Mutations in a minibinder modelled against peptide deformylase

The starting design is a helical minibinder of 94 residues that lays its first two helices, and the loop between them, against peptide deformylase from the Patescibacteria group.

Target sequence: MIVTYPNKLLRQKSTTVKTEEFSSPEIKKLIADMKYWIKKAGGVGLAAVQIGTLKRIILVEIDGNIGAYINPKITKRSLKKIAIEEGCLSVPGKNGYVKRSQKITVKTLNEQGDMIKLDLKNIPSIIFQHEIDHLNGVLFIDKLIKK

Starting design: DESEEERFDRRQLRRAIRMFRMAEMDDEDKRWILRRARRIVRRMMRRSSSEESRRYLRELLRILNRLQASDDDEEIGRLYRELIRVFRELFGEQ

Predicted starting complex, target first:
């Protein structure tokens, strides 16, 4: 079940997934639950906190495929920004424009536990930034602009 | 009465339609947008109990498929205007 604003859980910082946890049944179940909810809701991104768990795990659709990303960290951001209308499963009934970095570089573990580096632009860049904000207790409604 | 899931899908479809014509979106982005829009329309079709709504949704899907296949700017412009018209008719929006 999707956690919704103004639930205080959405404002908490999610914790790092420890190395010994990567293959645990708990983390595997969490990712499976996240994939169930994102598909059921028709979403393109989801953070674990949105289903009640304060772990630094997100799902993002890239090239038509939903991938799980563990401990994602943005290591580079373009100066150029793009303003896109955003919505969120955890903030029902609200949409608005948010300005985000057009391009980012992300270091992250993938679902197999491999450390990978992603260079993202436009749509995947925006989704990743939105989902990483959730891990830091930040909602898109904090960043709305007039457009 | 429109359910929360239906409202979310409608908003996401409208968002996809708006993004398609943004100057910042390249061909890769447009392919993503069209793929996303088609997925949303199919979700709406699976939930729909109204034959009238399904007719509009089939028309939206037809237009989206033609947008995917076209590289003619004049045709894309025409299809986009028709996409907006059908969307507004389906949801009673002005």
């Amino acid at each position: 079940m999707i956690v919704t604003y103004p639930n205080k859980l959405l404002r908490q910082k999610s914790t790092t997934v420890k190395t010994e946890e990567f293959s645990s049944p708990e983390i595997k179940k969490l990712i499976a639950d996240m994939k169930y909810w994102i598909k059921k809701a028709g979403g393109v991104g989801l953070a674990a906190v949105q289903i009640g768990t304060l772990k630094r795990i997100i799902l993002v659709e890239i090239d038509g495929n939903i991938g799980a990303y563990i401990n994602p960290k943005i290591t580079k951001r373009s100066l150029k920004k793009i303003a896109i209308e955003e919505g969120c499963l955890s903030v029902p009934g609200k949409n608005g424009y948010v300005k985000r970095s057009q391009k980012i570089t992300v270091k992250t573990l993938n679902e197999q536990g491999d450390m990978i580096k992603l260079d993202l632009k436009n749509i995947p860049s925006i989704i990743f930034q939105h989902e990483i904000d959730h891990l830091n207790g930040v909602l898109f409604i904090d960043k709305l602009i007039k457009k | 009465d429109e359910s929360e899931e239906e409202r979310f899908d409608r908003r996401q479809l409208r968002r996809a339609i708006r993004m398609f014509r943004m100057a910042e979106m390249d061909d890769e982005d447009k392919r993503w947008i069209l793929r996303r829009a088609r997925r949303i329309v199919r979700r709406m079709m699976r939930r729909s109990s109204s034959e009238e709504s399904r007719r509009y949704l089939r028309e939206l899907l037809r237009i989206l498929n033609r947008l995917q296949a076209s590289d003619d700017d004049e045709e894309i412009g025409r299809l986009y205007r028709e996409l907006i018209r059908v969307f507004r008719e389906l949801f009673g929006e002005q």

Binder helix 1 runs past target Leu89, Pro92 and Glu85, the loop meets target Ile82, Ile84 and Ile123, and helix 2 faces target Val44, Glu61 and Asp63. All structures and binding outcomes here are computed, and none has been tested experimentally. Each trial mutates the binder and is compared with the parent sequence, the best design up to that point.

Trial 1 combines Trp32→Met and Glu82→Arg, and predicted binding is greatly reduced. In helix 2, Trp32 covers target Val44, Ile123 and Ile127, whereas binder Glu82, in helix 4, has no lasting contact. The variant cannot be placed reliably, so neither mutation can be singled out.

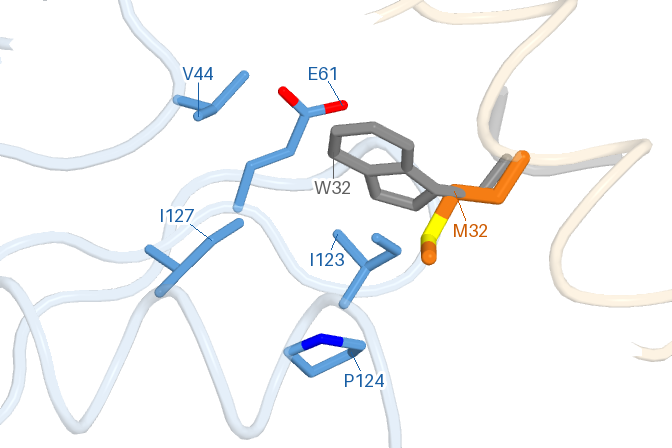
Trp32→Met near target Val44, Ile123 and Ile127, with the old side chain gray, the new one orange and target residues blue. Here and below, any dashes link polar atoms that lie close in one sampled model; only those that persist from model to model count as bonds in the text.

Trial 2, with Glu24→Asp, Asp26→Tyr and Arg36→Leu, is computed to be highly unfavorable. In the parent loop, Glu24 rests against target Ile82 and Asp26 pairs with target Lys121, while Arg36 in helix 2 hydrogen-bonds to the target's Gly42 backbone. The replacements shorten the first side chain and remove the other two charges, and no dependable complex emerges.

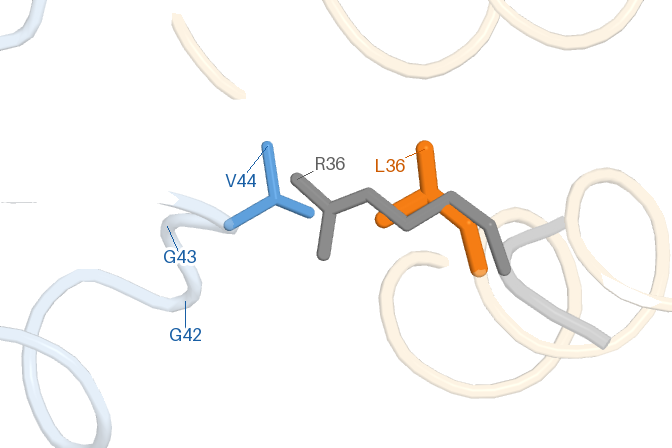
Arg36→Leu beside target Gly42, Gly43 and Val44.

Trial 3 introduces Glu28→Arg and Arg36→His in helix 2, and predicted binding is improved. Glu28 sits near the like-charged target Asp63, and arginine plausibly helps by turning that repulsion into a salt bridge. His36 keeps contact with target Val44 but gives up the Gly42 hydrogen bond. Elsewhere, binder Trp32 gains a hydrogen bond to target Glu61. Both mutations are carried forward.

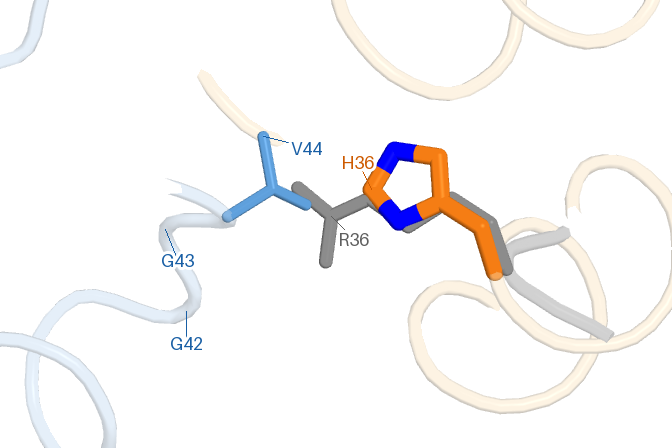
Arg36→His beside target Gly42, Gly43 and Val44.

In trial 4, Glu4→Trp with Asp26→Ser is expected to give a weaker binder. Tryptophan, at the start of helix 1, touches target Pro92 just as glutamate does, finding no new partner. Ser26 loses the salt bridge to target Lys121, the likelier cost.

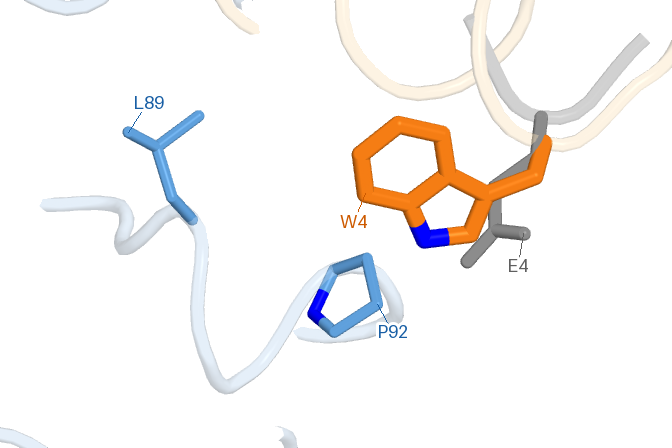
Glu4→Trp near target Leu89 and Pro92.

Trial 5 pairs Arg15→Tyr with Arg35→Gln, and predicted binding is sharply reduced. Arg15 in helix 1 lies against target Glu85, and Arg35 in helix 2 against target Gly64. The variant's position is uncertain, but losing positive charge near acidic parts of the target may contribute.

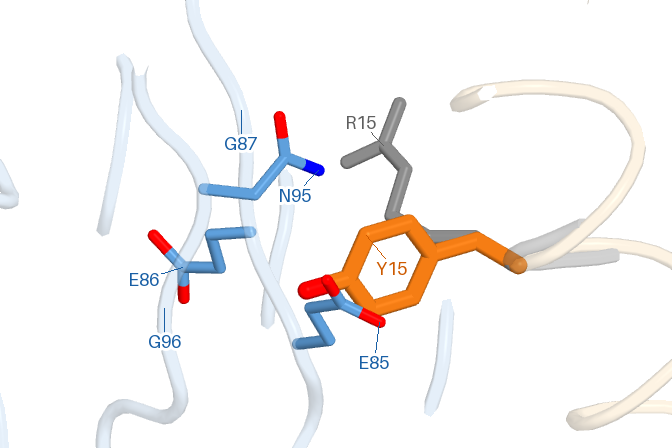
Arg15→Tyr, overlaid on the parent's pose, near target Glu85, Glu86 and Asn95.

For trial 6, Phe8→Arg and Arg28→Ser are together computed to be unfavorable. Phe8 in helix 1 offers a nonpolar ring to target Leu89, whereas arginine only grazes Leu89 and Ala41. Ser28 forfeits the salt bridge to target Asp63. Either loss could matter.

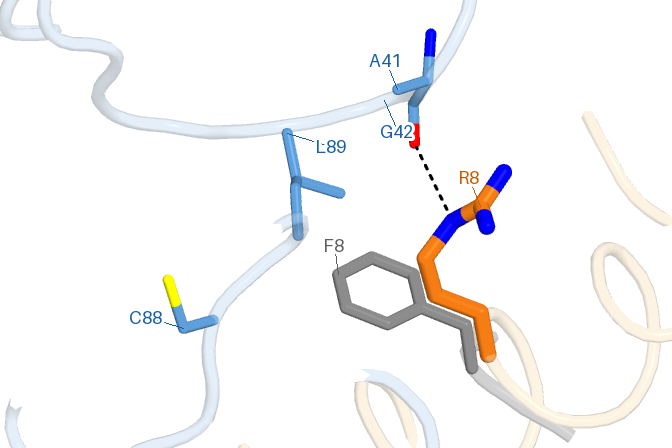
Phe8→Arg near target Ala41, Cys88 and Leu89.

Trial 7 makes Trp32→Met and Arg39→Thr, and the variant is expected to be a much weaker binder. Both parent residues engage target Glu61, Trp32 by a hydrogen bond and Arg39 by a salt bridge. No trustworthy arrangement is found, perhaps because helix 2 loses both links at once.

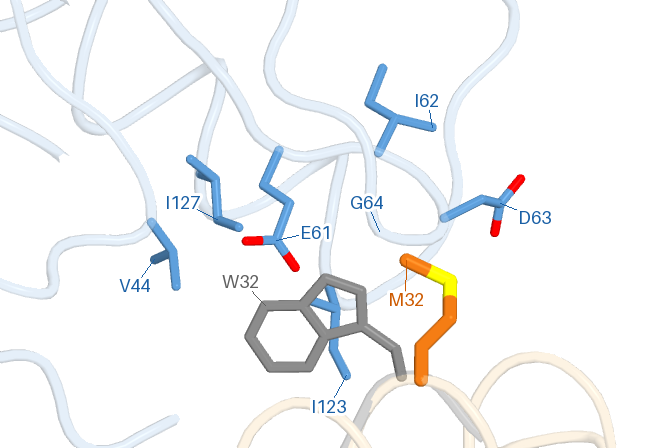
Trp32→Met, overlaid on the parent's pose, near target Val44, Glu61 and Ile123.

Trial 8 brings Gln12→Arg, Met22→Gln and Met25→Phe, and predicted binding is improved. In the loop, Met25 touches only target Ile123, while the broader phenylalanine also reaches Ile82, Ile84 and Asn122, suiting this largely nonpolar patch. Gln22 trades methionine's contacts with Ile82 and Ile84 for a hydrogen bond to the target's Ala83 backbone. In helix 1, Arg12 keeps the hydrogen bond to the target's Gly42 backbone and also leans against that residue, and Arg15 gains a bond to target Asn95. The three mutations share the credit and enter the parent sequence.

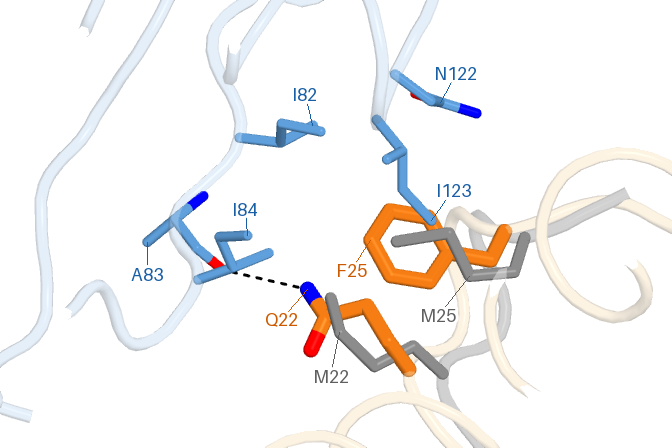
Met25→Phe and Met22→Gln beside target Ile82, Ala83, Ile84 and Ile123.

Trial 9 tests Glu4→Asp, Phe25→Tyr and Arg43→Leu, a set computed to be strongly unfavorable. Tyr25 loses target Ile82 and Ile84, suggesting that its hydroxyl fits poorly there, and binder Gln22 loses its Ala83 bond. In helix 2, leucine cannot reproduce the hydrogen bond from Arg43 to the target's Lys40 backbone. Asp4 drops an already faint contact with target Pro92.

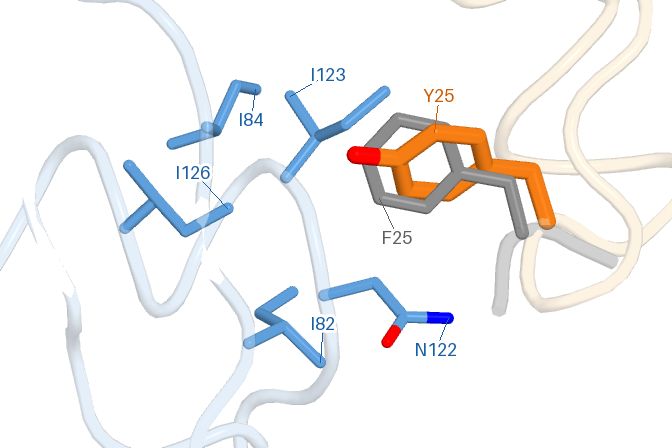
Phe25→Tyr near target Ile82, Ile84, Asn122 and Ile123.

With Arg12→Tyr and Trp32→Tyr in trial 10, predicted binding is greatly reduced. Tyr12 merely brushes target Gly42, without the backbone hydrogen bond. Tyr32 retains tryptophan's nonpolar partners but no longer hydrogen-bonds to target Glu61. Binder Arg15 and Arg43 also lose their hydrogen bonds, so the cost seems spread over both helices.

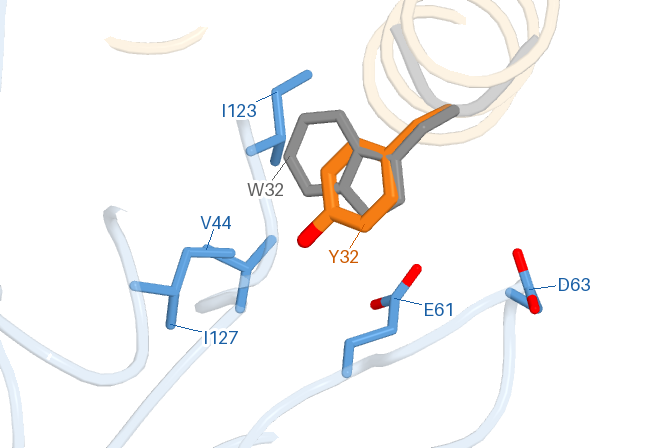
Trp32→Tyr near target Val44, Glu61, Ile123 and Ile127.

Trial 11, Glu24→Met plus Arg43→Lys, is expected to yield a far weaker binder. Glu24 touches target Ile82 and bonds through its backbone to Asn122, while Arg43 bonds to the target's Lys40 backbone. Lysine keeps the charge but lacks arginine's broad hydrogen-bonding group. With no reliable model of this complex, the cause stays open.

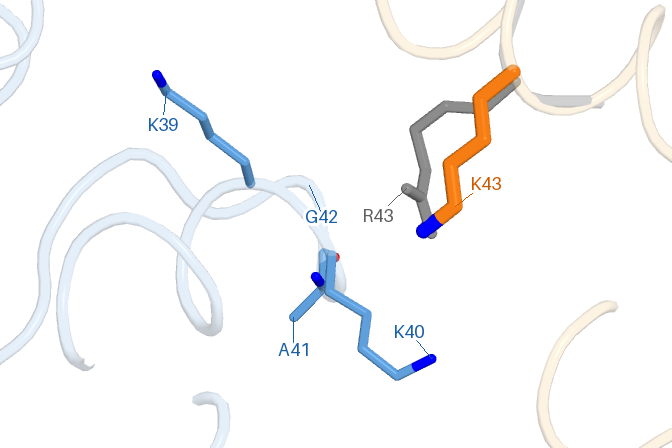
Arg43→Lys, overlaid on the parent's pose, near target Lys40, Ala41 and Gly42.

Trial 12 combines Arg11→Gln and Trp32→Met, and the pair is computed to be favorable. In helix 1, Arg11 touches target Gly93, whereas the glutamine amide hydrogen-bonds to target Asn95. Met32 keeps target Ile123 and exchanges Val44, Ile127 and Glu61 for Asp63 and Pro124. Helix 1 gains further links, from Phe8 to target Cys88, Arg12 to the Ala41 backbone and Arg14 to Glu85. Given trials 1 and 7, the effect of Met32 apparently depends on the accompanying sequence. Both mutations are kept.

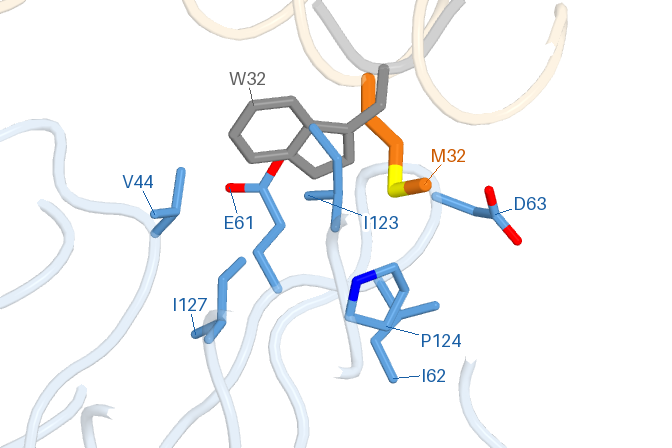
Trp32→Met near target Val44, Asp63, Ile123 and Pro124.

In trial 13, Phe8→Leu and Glu24→Ile leave predicted binding much reduced. Leucine offers less surface than the ring that meets target Cys88 and Leu89, and isoleucine puts an uncharged, branched side chain in the loop beside target Ile82. The variant has no well-defined placement to show which matters.

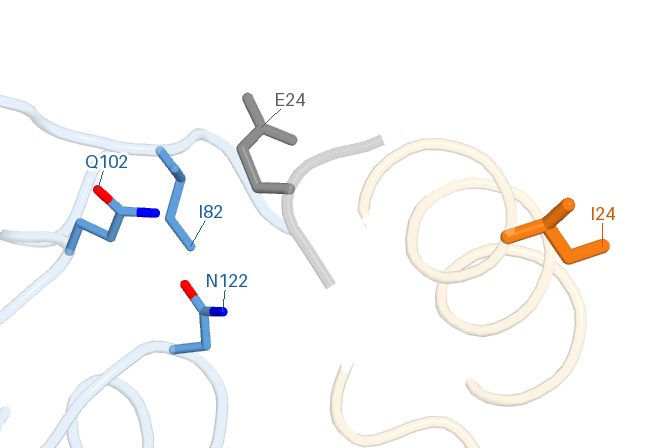
Glu24→Ile, overlaid on the parent's pose, near target Ile82, Gln102 and Asn122.

Trial 14 makes Ser49→Arg and Ile76→Lys, and predicted binding is essentially unchanged. These positions, in a later loop and helix 4, make no persistent target contact before or after, consistent with the neutral result. The parent sequence stands.

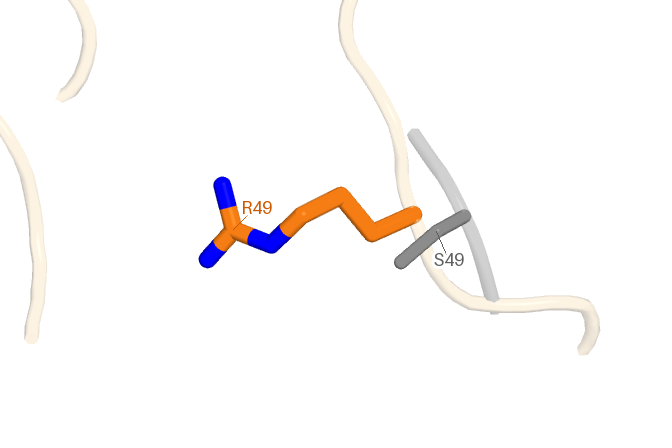
Ser49→Arg, with no target residue near enough to be drawn.

Trial 15 applies Glu4→Pro, Ala37→Val and Leu64→Ala, and is computed to be about neutral. Pro4 loses the contact with target Pro92, which therefore seems dispensable. Binder positions 37 and 64, in helices 2 and 3, stay clear of the target. None of these mutations is retained.

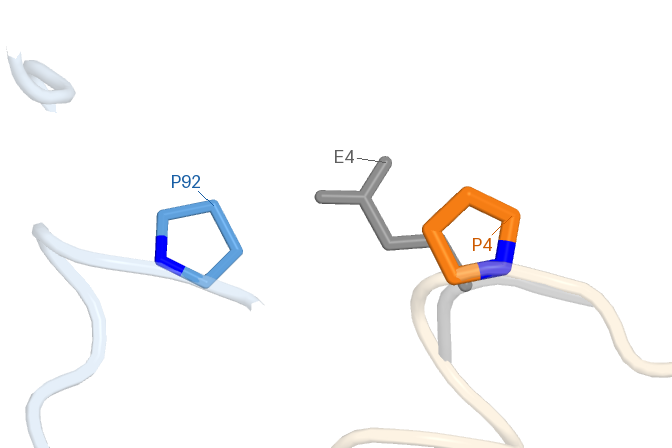
Glu4→Pro near target Pro92.

Trial 16, with Arg15→Lys and Glu24→Gln, is expected to give a weaker binder. Lys15 still touches target Glu85 but loses Glu86 and the Asn95 hydrogen bond, suggesting that charge alone is insufficient. Gln24 keeps the backbone bond to target Asn122 but leaves Ile82. The polar links of binder Gln11, Arg14 and Gln22 also disappear.

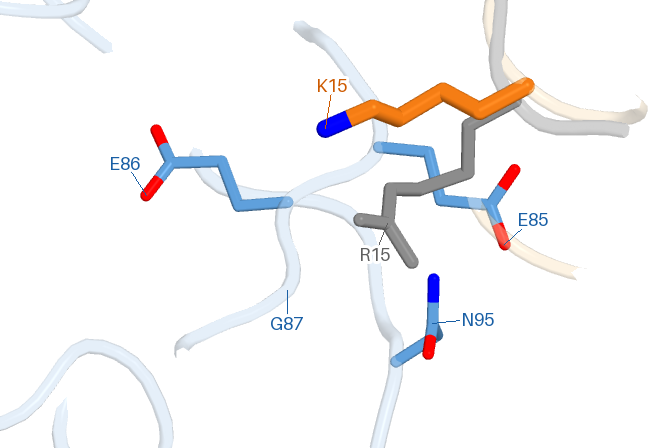
Arg15→Lys near target Glu85, Glu86 and Asn95.

The best design overall comes from trial 12. It carries Arg11→Gln, Gln12→Arg, Met22→Gln, Met25→Phe, Glu28→Arg, Trp32→Met and Arg36→His, and its predicted binding is greatly improved over the start, with a confidently modelled interface.

Final design: DESEEERFDRQRLRRAIRMFRQAEFDDRDKRMILRHARRIVRRMMRRSSSEESRRYLRELLRILNRLQASDDDEEIGRLYRELIRVFRELFGEQ

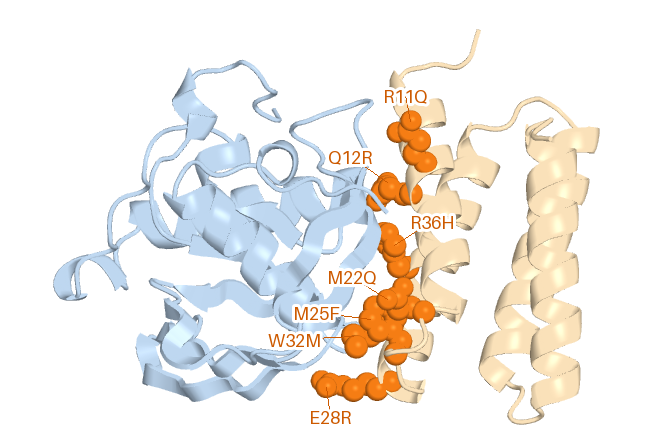
The final complex, with the target pale blue, the binder pale orange and side chains that differ from the start as orange spheres.

The predictions favor a nonpolar center surrounded by matched polar groups, although every trial changes several positions and individual roles are inferred. Binder Phe25, Met32 and Ile33 gather around target Ile123, Met19 covers Ile84, and Phe8 covers Cys88 and Leu89. The target's acidic side chains suit arginine, at binder positions 14, 15 and 18 for Glu85, 28 for Asp63 and 39 for Glu61. Exposed target backbone suits hydrogen-bond donors, with Arg12 and Arg43 at the Lys40 to Gly42 stretch and Gln22 at Ala83. Binder Gln11 and Arg15 bond to target Asn95, and Asp29 to Asn122.

The predictions argue against an acid facing target Asp63, tyrosine at binder position 12 or 25, and lysine in place of Arg15 or Arg43. They also favor keeping binder Phe8, Glu24 and Asp26, since every variant that replaces one fares worse. Position 4 and the tested sites away from the interface appear to offer little gain.